# Designing a nanobody against an Ead/Ea22-like family protein

Target, an Ead/Ea22-like family protein or one domain of it: MSTTNFLDSLDYEQLKFCRDECEARIRAIKEEEKKVAWAVTDRGINFGWFRTEDYPKAVECLAAAAAERWADADKENPGTRYELNIAIEGERLPLSEYNALFADGQWG

Starting nanobody (VHH): QLQLVESGGGLVQAGGSMRLSCAASGTRKLFTMGWHRQAPGKQRELVAKIIFKVTYYDDSVKGRFTISRDNTKNTVYLQMNSLKVEDTAVYYCAARDSSGRYFDYWGQGTQVTVSS

A model of the two together, with the target as the first chain:
Amino acid sequence: MSTTNFLDSLDYEQLKFCRDECEARIRAIKEEEKKVAWAVTDRGINFGWFRTEDYPKAVECLAAAAAERWADADKENPGTRYELNIAIEGERLPLSEYNALFADGQWG
Amino acid sequence: QLQLVESGGGLVQAGGSMRLSCAASGTRKLFTMGWHRQAPGKQRELVAKIIFKVTYYDDSVKGRFTISRDNTKNTVYLQMNSLKVEDTAVYYCAARDSSGRYFDYWGQGTQVTVSS
Repeated sequence: MSTTNFLDSLDYEQLKFCRDECEARIRAIKEEEKKVAWAVTDRGINFGWFRTEDYPKAVECLAAAAAERWADADKENPGTRYELNIAIEGERLPLSEYNALFADGQWG
Repeated sequence: QLQLVESGGGLVQAGGSMRLSCAASGTRKLFTMGWHRQAPGKQRELVAKIIFKVTYYDDSVKGRFTISRDNTKNTVYLQMNSLKVEDTAVYYCAARDSSGRYFDYWGQGTQVTVSS
């Protein structure tokens, strides 16, 4: 049964109930607690994610990435040093997505 | 074509030490390498990883295990000290390819058995 066919089968009171249920579910999604995960990146390459409390480790990783990629840049292609864009980017994730990112057996 | 080959596993008495090695064949640059383990009936879990030179450890192994890396040989090591029976597992070497292709590479695993 398609969503349109289901909705067409409902009377006015049933439609109001569905509207209210949808609004409650949307509100729950909007209010889901969020947590920041830190990524160390270079122009779309993601070297790894770090938990909110591990921001100092992300800074350490940024420094290591910068040193290594700067040292290697001239060996492969001239001018690639000036295209480096190594950064820490914070992503506010719903708690469910945050926990999945750092679940057992995952890399983060 | 990348292959990860573990070595160094075996049987050891509780309180003992063991060192695992993992060599990556090929010329691909790997920024992240690490070790996972899987005990019988358990899910595979991260033990330690190294991203460039920054190290991370599961709380259950902090202070006892040390991950290190030799970039000239594309090799990662896991030094395991003060081993406990609960460290018994198959240990897998793993690597993450960050070059714009999202591949995870896994070794075949090496058995570590800690006897009391």

The site on the target combines a strand from Ile45 to Phe50, a helical face from Lys57 to Asp72, and the C-terminal stretch from Leu101 to Gly108, which includes Trp107. Both chains are numbered sequentially, without an antibody numbering scheme.

All structures here are computed models, and the binding outcomes are predicted from them rather than measured. Each variant carries mutations in the nanobody and is compared with the reference, the best design so far, beginning with the starting sequence.

## CDR2 and the surrounding contacts

What does F52G/A94V do? In CDR2, Phe52 lies against the target's Phe47, Ala64, Ala65 and Glu68, while Ala94 in CDR3 touches target Trp107.

The variant comes out behind in the prediction, with no reliable placement on the target. Glycine may leave a nonpolar patch uncovered, or valine may crowd the tryptophan; the effects cannot be separated.

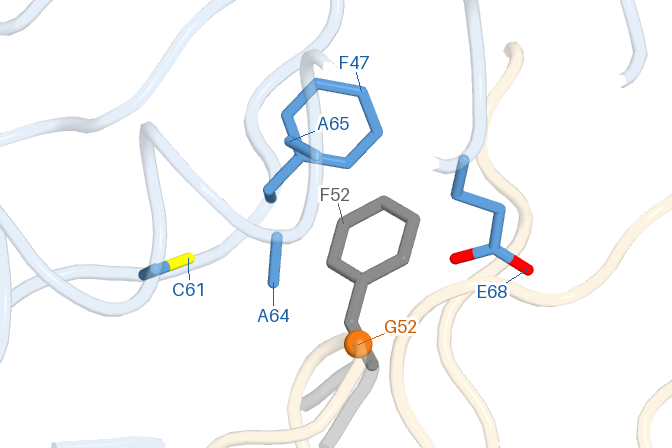
F52G beside target Phe47, Ala64, Ala65 and Glu68, with the old side chain gray, the new residue orange and the target's residues blue. These views use one predicted model apiece and draw its polar contacts as dashes; the description keeps to bonds found in a majority of the models.

Binder Ile51 rests on target Phe47, Phe50 and Cys61. How does I51M fare?

Computed binding goes down, and the binding geometry becomes uncertain. Both side chains are hydrophobic, so shape probably matters: branched isoleucine may fit where a longer, more flexible methionine does not.

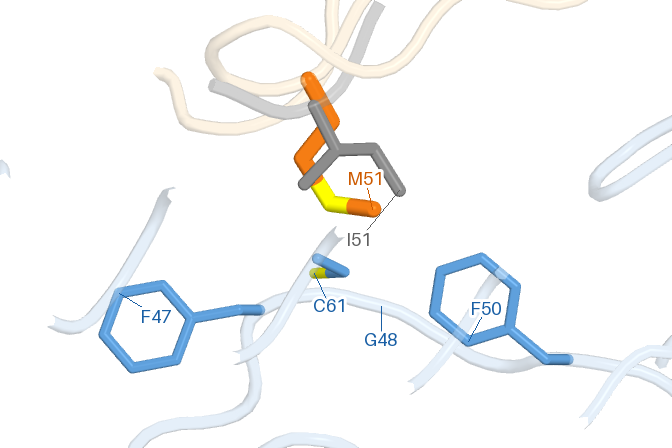
I51M among target Phe47, Gly48, Phe50 and Cys61.

Binder Lys29 forms salt bridges with target Glu68 and Asp72, and the backbone of binder Thr55 hydrogen-bonds to target Lys57. What follows from K29Y/T55W?

The pair is predicted to weaken binding, and no dependable pose emerges. Tyrosine cannot supply a positive charge opposite the acidic helix, which is one plausible cause; the bulk of tryptophan is another.

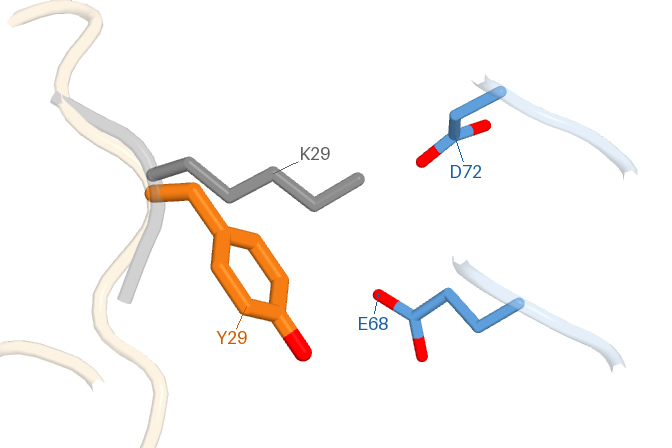
K29Y near target Glu68 and Asp72, with the variant laid onto the reference pose.

What about K29L/D104N, which replaces the same salt-bridging lysine along with the binder's Asp104, a neighbor of target Trp107?

The modelled interaction gets weaker, and its contacts cannot be read with confidence. Both variants that remove the charge at position 29 have now fallen behind, suggesting that it is useful, although each carries another mutation.

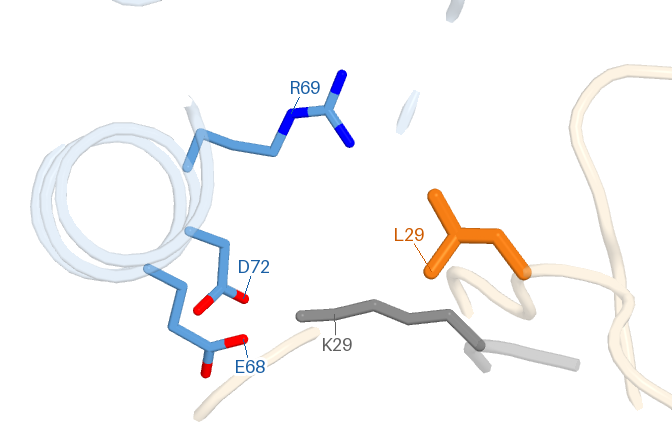
K29L near target Glu68, Arg69 and Asp72.

Binder Phe52 spans target Phe47 and the helix, while binder Arg96 touches target Trp107 and hydrogen-bonds to the backbone of target Asn46. How does F52M/R96E compare?

It is expected to hurt, and the model finds no convincing arrangement. Reversing the charge at 96 removes a hydrogen-bond donor, and flexible methionine may fit poorly at 52. Either could be responsible.

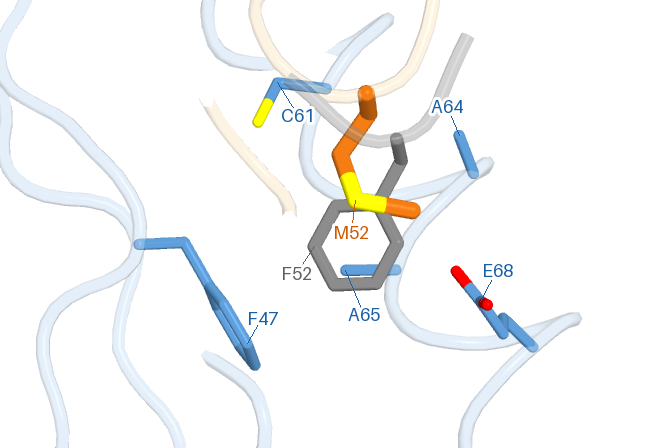
F52M beside target Phe47, Cys61, Ala64, Ala65 and Glu68.

## The loops along the target strand

Ser98 in CDR3 only grazes target Ile45, Asn46 and Phe47. What is the effect of S98V?

Computed binding stays about the same, so the starting design remains the reference. Val98 meets target Ile45, binder Arg69 pairs with target Glu68, and binder Tyr102 reaches target Gln106. These gains may be offset by the loss of binder Arg44's backbone hydrogen bond to target Gly105 and of binder Ala94's contact with target Trp107.

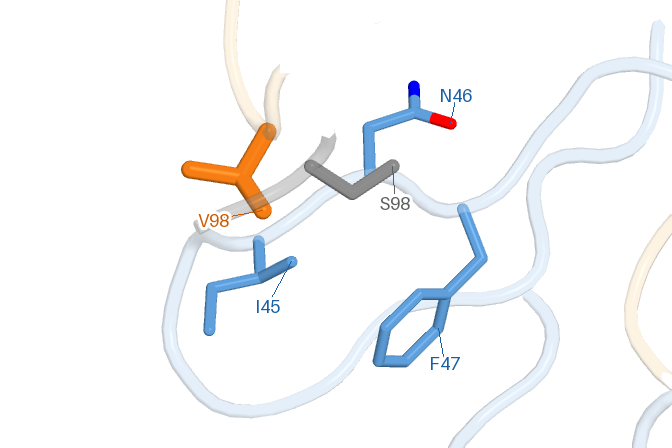
S98V alongside target Ile45, Asn46 and Phe47.

How does V54K/S98F perform, given that binder Val54 sits against target Glu60 and Cys61 and binder Ser98 skims the strand?

This variant falls behind in the prediction and lacks a trustworthy pose. Lysine might seem suited to the glutamate, but target Lys57 is also close. Repulsion there, lost nonpolar packing or crowding by the new phenylalanine could each contribute.

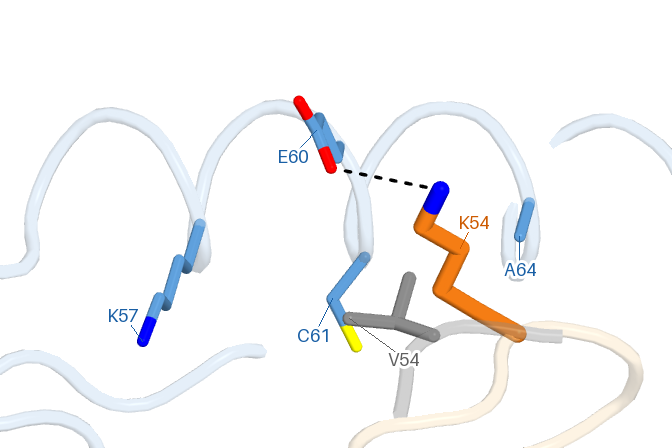
V54K near target Lys57, Glu60, Cys61 and Ala64.

Phe31 in CDR1 leans on target Phe47, and binder Ser98 makes only glancing contact with the strand. What happens with F31Y/S98T?

The modelled interaction gets much stronger, and this variant becomes the reference. Tyr31 keeps the contact with target Phe47, extends to target Glu68 and Arg69, and hydrogen-bonds to that arginine. Thr98 also settles against Phe47. The binder's own Arg69 gains a salt bridge to target Glu68, while binder Ala94 loses contact with target Trp107. An added hydroxyl and methyl group seem to tie the loops to both helix and strand, though neither mutation can be credited alone.

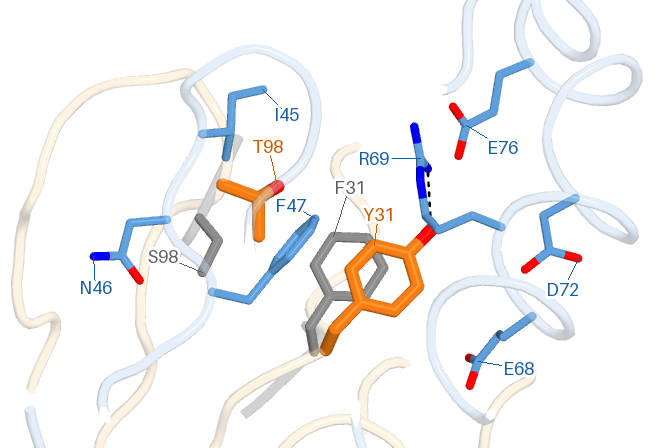
F31Y/S98T with target Ile45, Asn46, Phe47, Glu68 and Arg69.

Further along CDR3, Tyr102 brushes target Gln106 and Gly108, and binder Phe103 hardly reaches target Trp107. What does Y102P/F103V bring?

It comes out ahead in the prediction, and both mutations are carried forward. Pro102 contacts target Ile45, whereas Val103 has no lasting partner. Binder Arg96 moves its hydrogen bond from the backbone of target Asn46 to that of Gly108, and binder Ala94 regains target Trp107. Proline may restrain the loop in a useful shape, or removing the rings may let it settle closer.

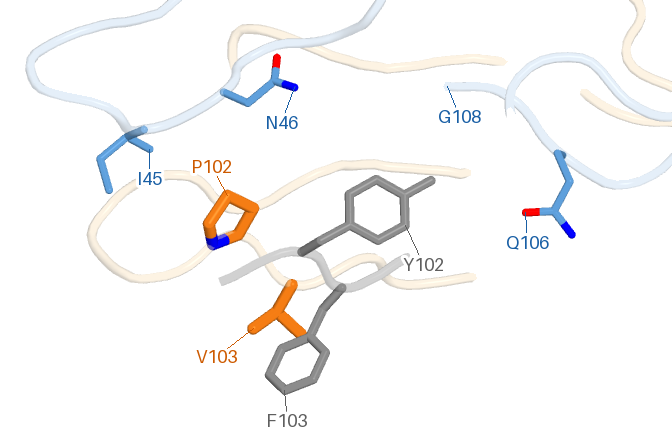
Y102P/F103V with target Ile45, Asn46, Gln106 and Gly108.

## Between strand and helix

Binder Ile51 now touches target Phe47, Gly48, Phe50 and Cys61. Where does I51A leave the design?

Computed binding drops sharply, and the nanobody has no well-defined position. Alanine is probably too short to fill this hydrophobic space. Together with I51M, this points to a need for both adequate volume and a matching shape.

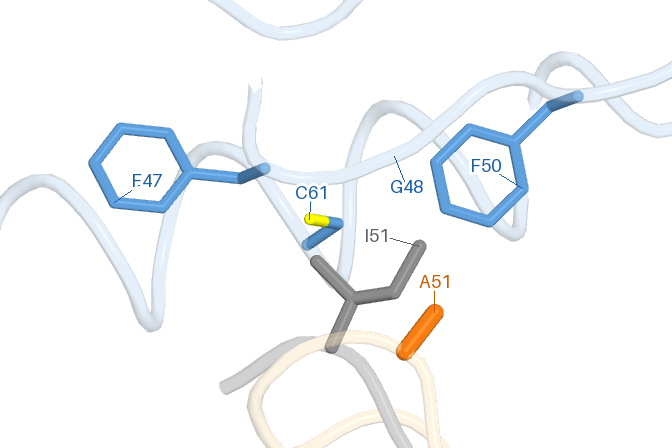
I51A among target Phe47, Gly48, Phe50 and Cys61.

Binder Val54 lies against target Phe50, Lys57, Glu60 and Cys61, and binder Pro102 against target Ile45. What comes of V54D/P102M?

The pair is predicted to weaken binding greatly, leaving no credible pose. Aspartate would put a negative charge in a partly nonpolar site beside a glutamate, while methionine would release proline's restraint on the loop. Neither charge has fared well at 54, although neither was tested alone.

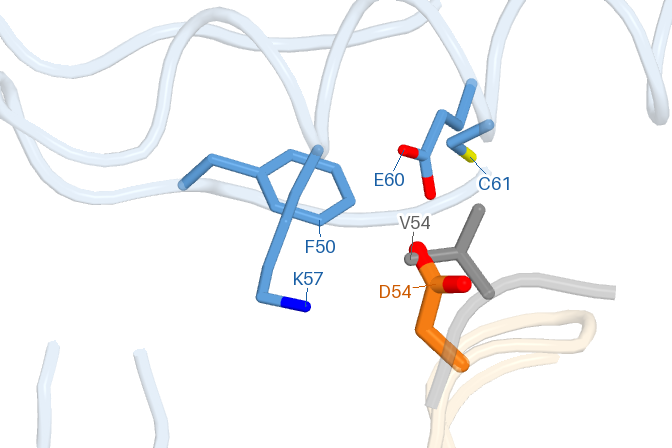
V54D near target Phe50, Lys57, Glu60 and Cys61.

What is the effect of T98G, where the binder's threonine rests on target Ile45 and Phe47?

The variant comes out far behind in the prediction. Gly98 keeps only a faint contact with Ile45. Elsewhere, binder Lys29 loses its packing against target Asp72, binder Lys49 its hydrogen bond to the backbone of target Trp49, and binder Ile51 its contact with target Gly48. Threonine likely both covers the strand and steadies the wider interface.

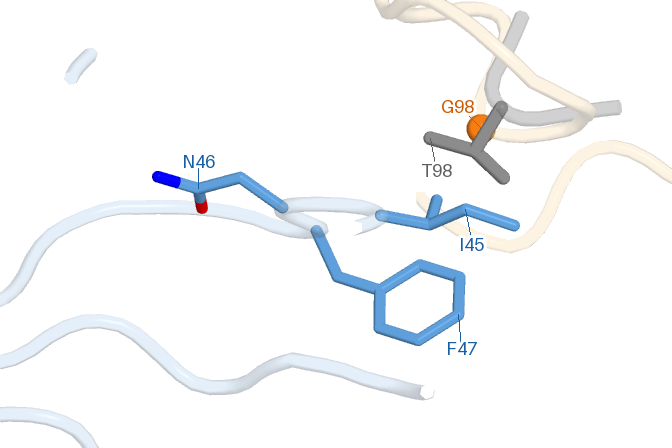
T98G alongside target Ile45, Asn46 and Phe47.

## The target's C-terminal stretch

Binder Thr32 and Arg96 both touch target Trp107, and they hydrogen-bond to the target backbone at Phe47 and Gly108, respectively. How does T32D/R96K fare?

The modelled interaction gets weaker. Asp32 still touches the tryptophan but loses its backbone bond and sits near the like charge of the target's Asp104. Lys96 forms a salt bridge with that same aspartate and bonds to the backbone of target Leu101, while binder Lys29 loses its salt bridges to the helix. The repulsion and lost contacts appear to outweigh the gains.

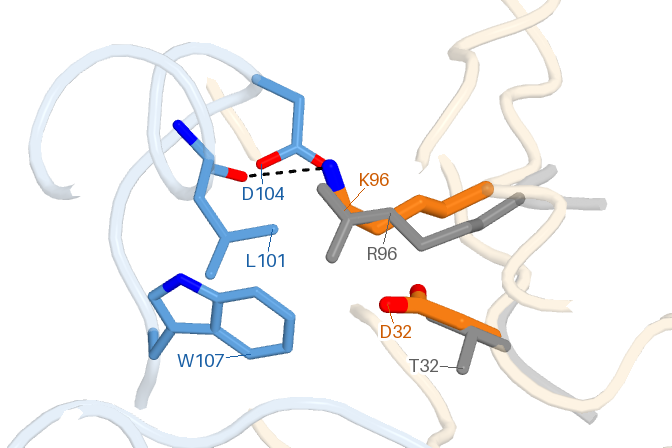
T32D/R96K near target Leu101, Asp104 and Trp107, with the old binder laid onto the new pose.

## The helical face

Binder Met33 scarcely meets target Trp107, and binder Lys53 lies on target Ala64. What does M33L/K53F do?

It is expected to hurt. Both new residues keep much the same contacts, and binder Tyr56 gains packing against target Phe50, Asp54 and Lys57. However, binder Lys49 loses its bond to the backbone of target Trp49, and binder Pro102 leaves target Ile45. This mixed exchange does not clearly explain the result.

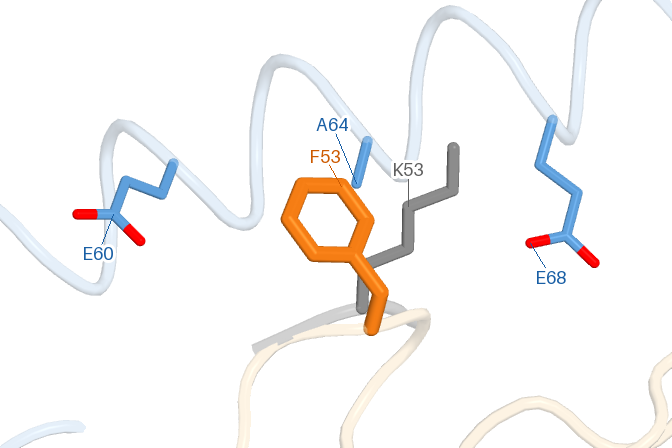
K53F near target Glu60, Ala64 and Glu68.

In the reference, Phe52 contacts target Phe47, Ala64, Ala65, Glu68 and Arg69. How does F52V compare?

It is predicted to strengthen binding and becomes the reference. The pose shifts, placing Val52 against target Phe47, Cys61, Ala64 and Ala65. Binder Tyr31 gives up target Arg69, including the hydrogen bond, and gains target Ile45. Binder Asn71 reaches target Glu68, and binder Arg96 bonds to the backbone of target Leu101. A compact, branched side chain may let the nanobody seat better while providing packing that glycine could not.

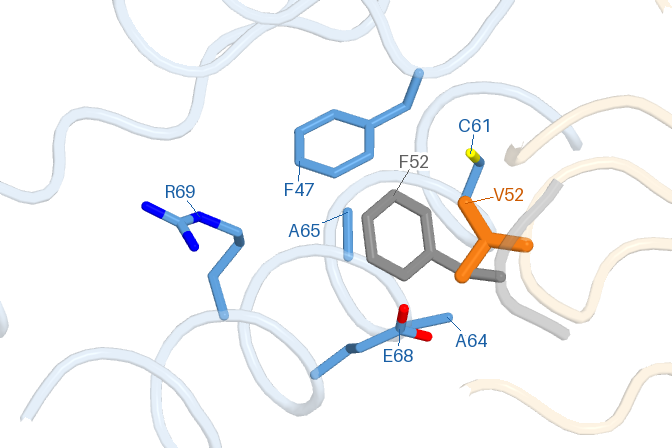
F52V beside target Phe47, Cys61, Ala64, Ala65, Glu68 and Arg69.

## CDR1 and the outer part of CDR3

Neither Gly100 nor Val103 of the binder has a steady partner on the target. What follows from G100S/V103Y?

The prediction is essentially unchanged, and the reference is kept. Ser100 and Tyr103 also make no persistent target contact, which probably explains why they are tolerated.

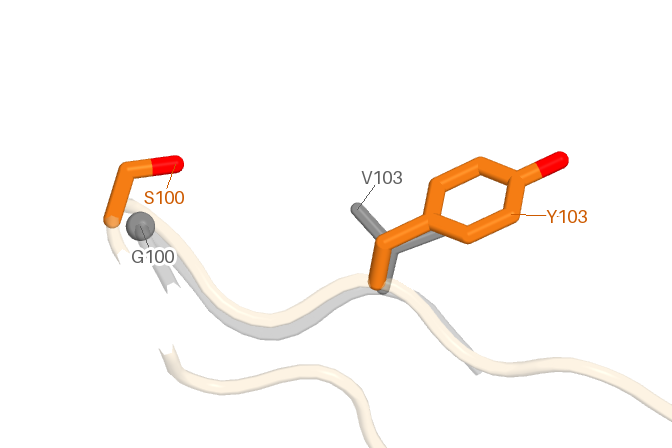
G100S/V103Y, with no target residue close enough to be drawn.

Binder Tyr31 covers target Ile45 and Phe47, while binder Thr32 bonds to the backbone of that phenylalanine and touches target Trp107. What happens with Y31F/T32V?

Computed binding goes down. Phe31 retains the ring's packing and Val32 still meets the tryptophan, but the backbone hydrogen bond disappears, as does binder Pro102's contact with target Leu101. Valine resembles threonine in shape but lacks its hydroxyl, so the missing bond is a likely cause, though Y31F may contribute.

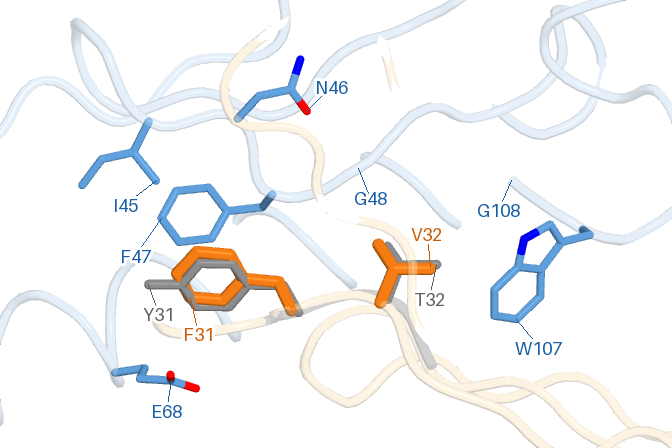
Y31F/T32V with target Ile45, Phe47, Glu68 and Trp107.

How does Y31T/R101W perform, with binder Tyr31 lying on target Ile45 and Phe47 and binder Arg101 making no stable contact?

The modelled interaction gets much weaker. Thr31 keeps target Phe47 but loses Ile45, and the salt bridges from binder Lys29 and Arg69 to the helix vanish. Trp101 does gain contacts with target Glu97, Ala100 and Leu101. These may fail to compensate for the missing ring at 31, or may themselves draw the nanobody away from the helix.

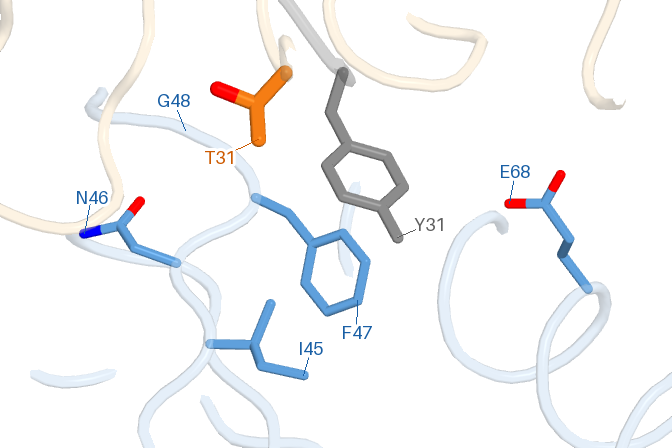
Y31T with target Ile45, Asn46, Phe47, Gly48 and Glu68.

## The whole interface

The best design overall carries F31Y/F52V/S98T/Y102P/F103V. It comes out far ahead of the start in the prediction, and its interface is modelled with confidence.

Final sequence: QLQLVESGGGLVQAGGSMRLSCAASGTRKLYTMGWHRQAPGKQRELVAKIIVKVTYYDDSVKGRFTISRDNTKNTVYLQMNSLKVEDTAVYYCAARDTSGRPVDYWGQGTQVTVSS

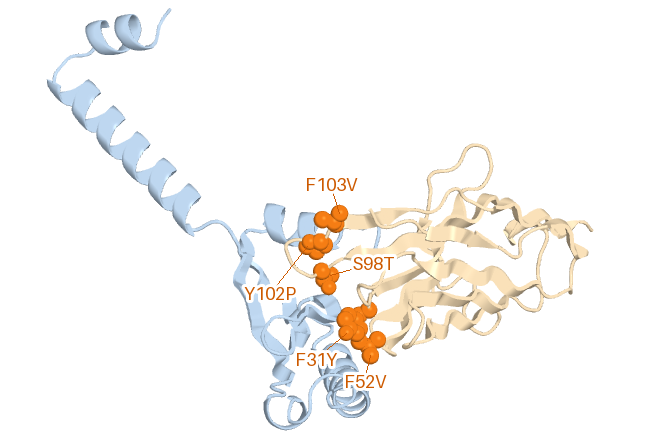
The final complex, with the target pale blue, the binder pale orange and the side chains that differ from the start as orange spheres.

The predictions favor closely fitted nonpolar side chains between the target's strand and helix: isoleucine at binder position 51 and valine at 52 and 54. Along the strand they favor tyrosine at 31, plus threonine at 32 and 98, which hydrogen-bond to the target backbone at Phe47 and Asn46.

Target Trp107 is surrounded by binder Thr32, His36, Leu46, Lys49, Ala94, Arg96 and Asp104, with binder Pro102 resting on target Leu101. On the acidic helix, positive charges at binder positions 29 and 69 pair with target Asp72 and Glu68. Binder positions 100 and 103 appear more permissive.

The clearest things to avoid are alanine or methionine at 51 and glycine at 98. Less certainly, because the mutations came in pairs, the predictions also disfavor a charge at 54 and the loss of the positive charge at 29, the ring at 31 or the hydroxyl at 32.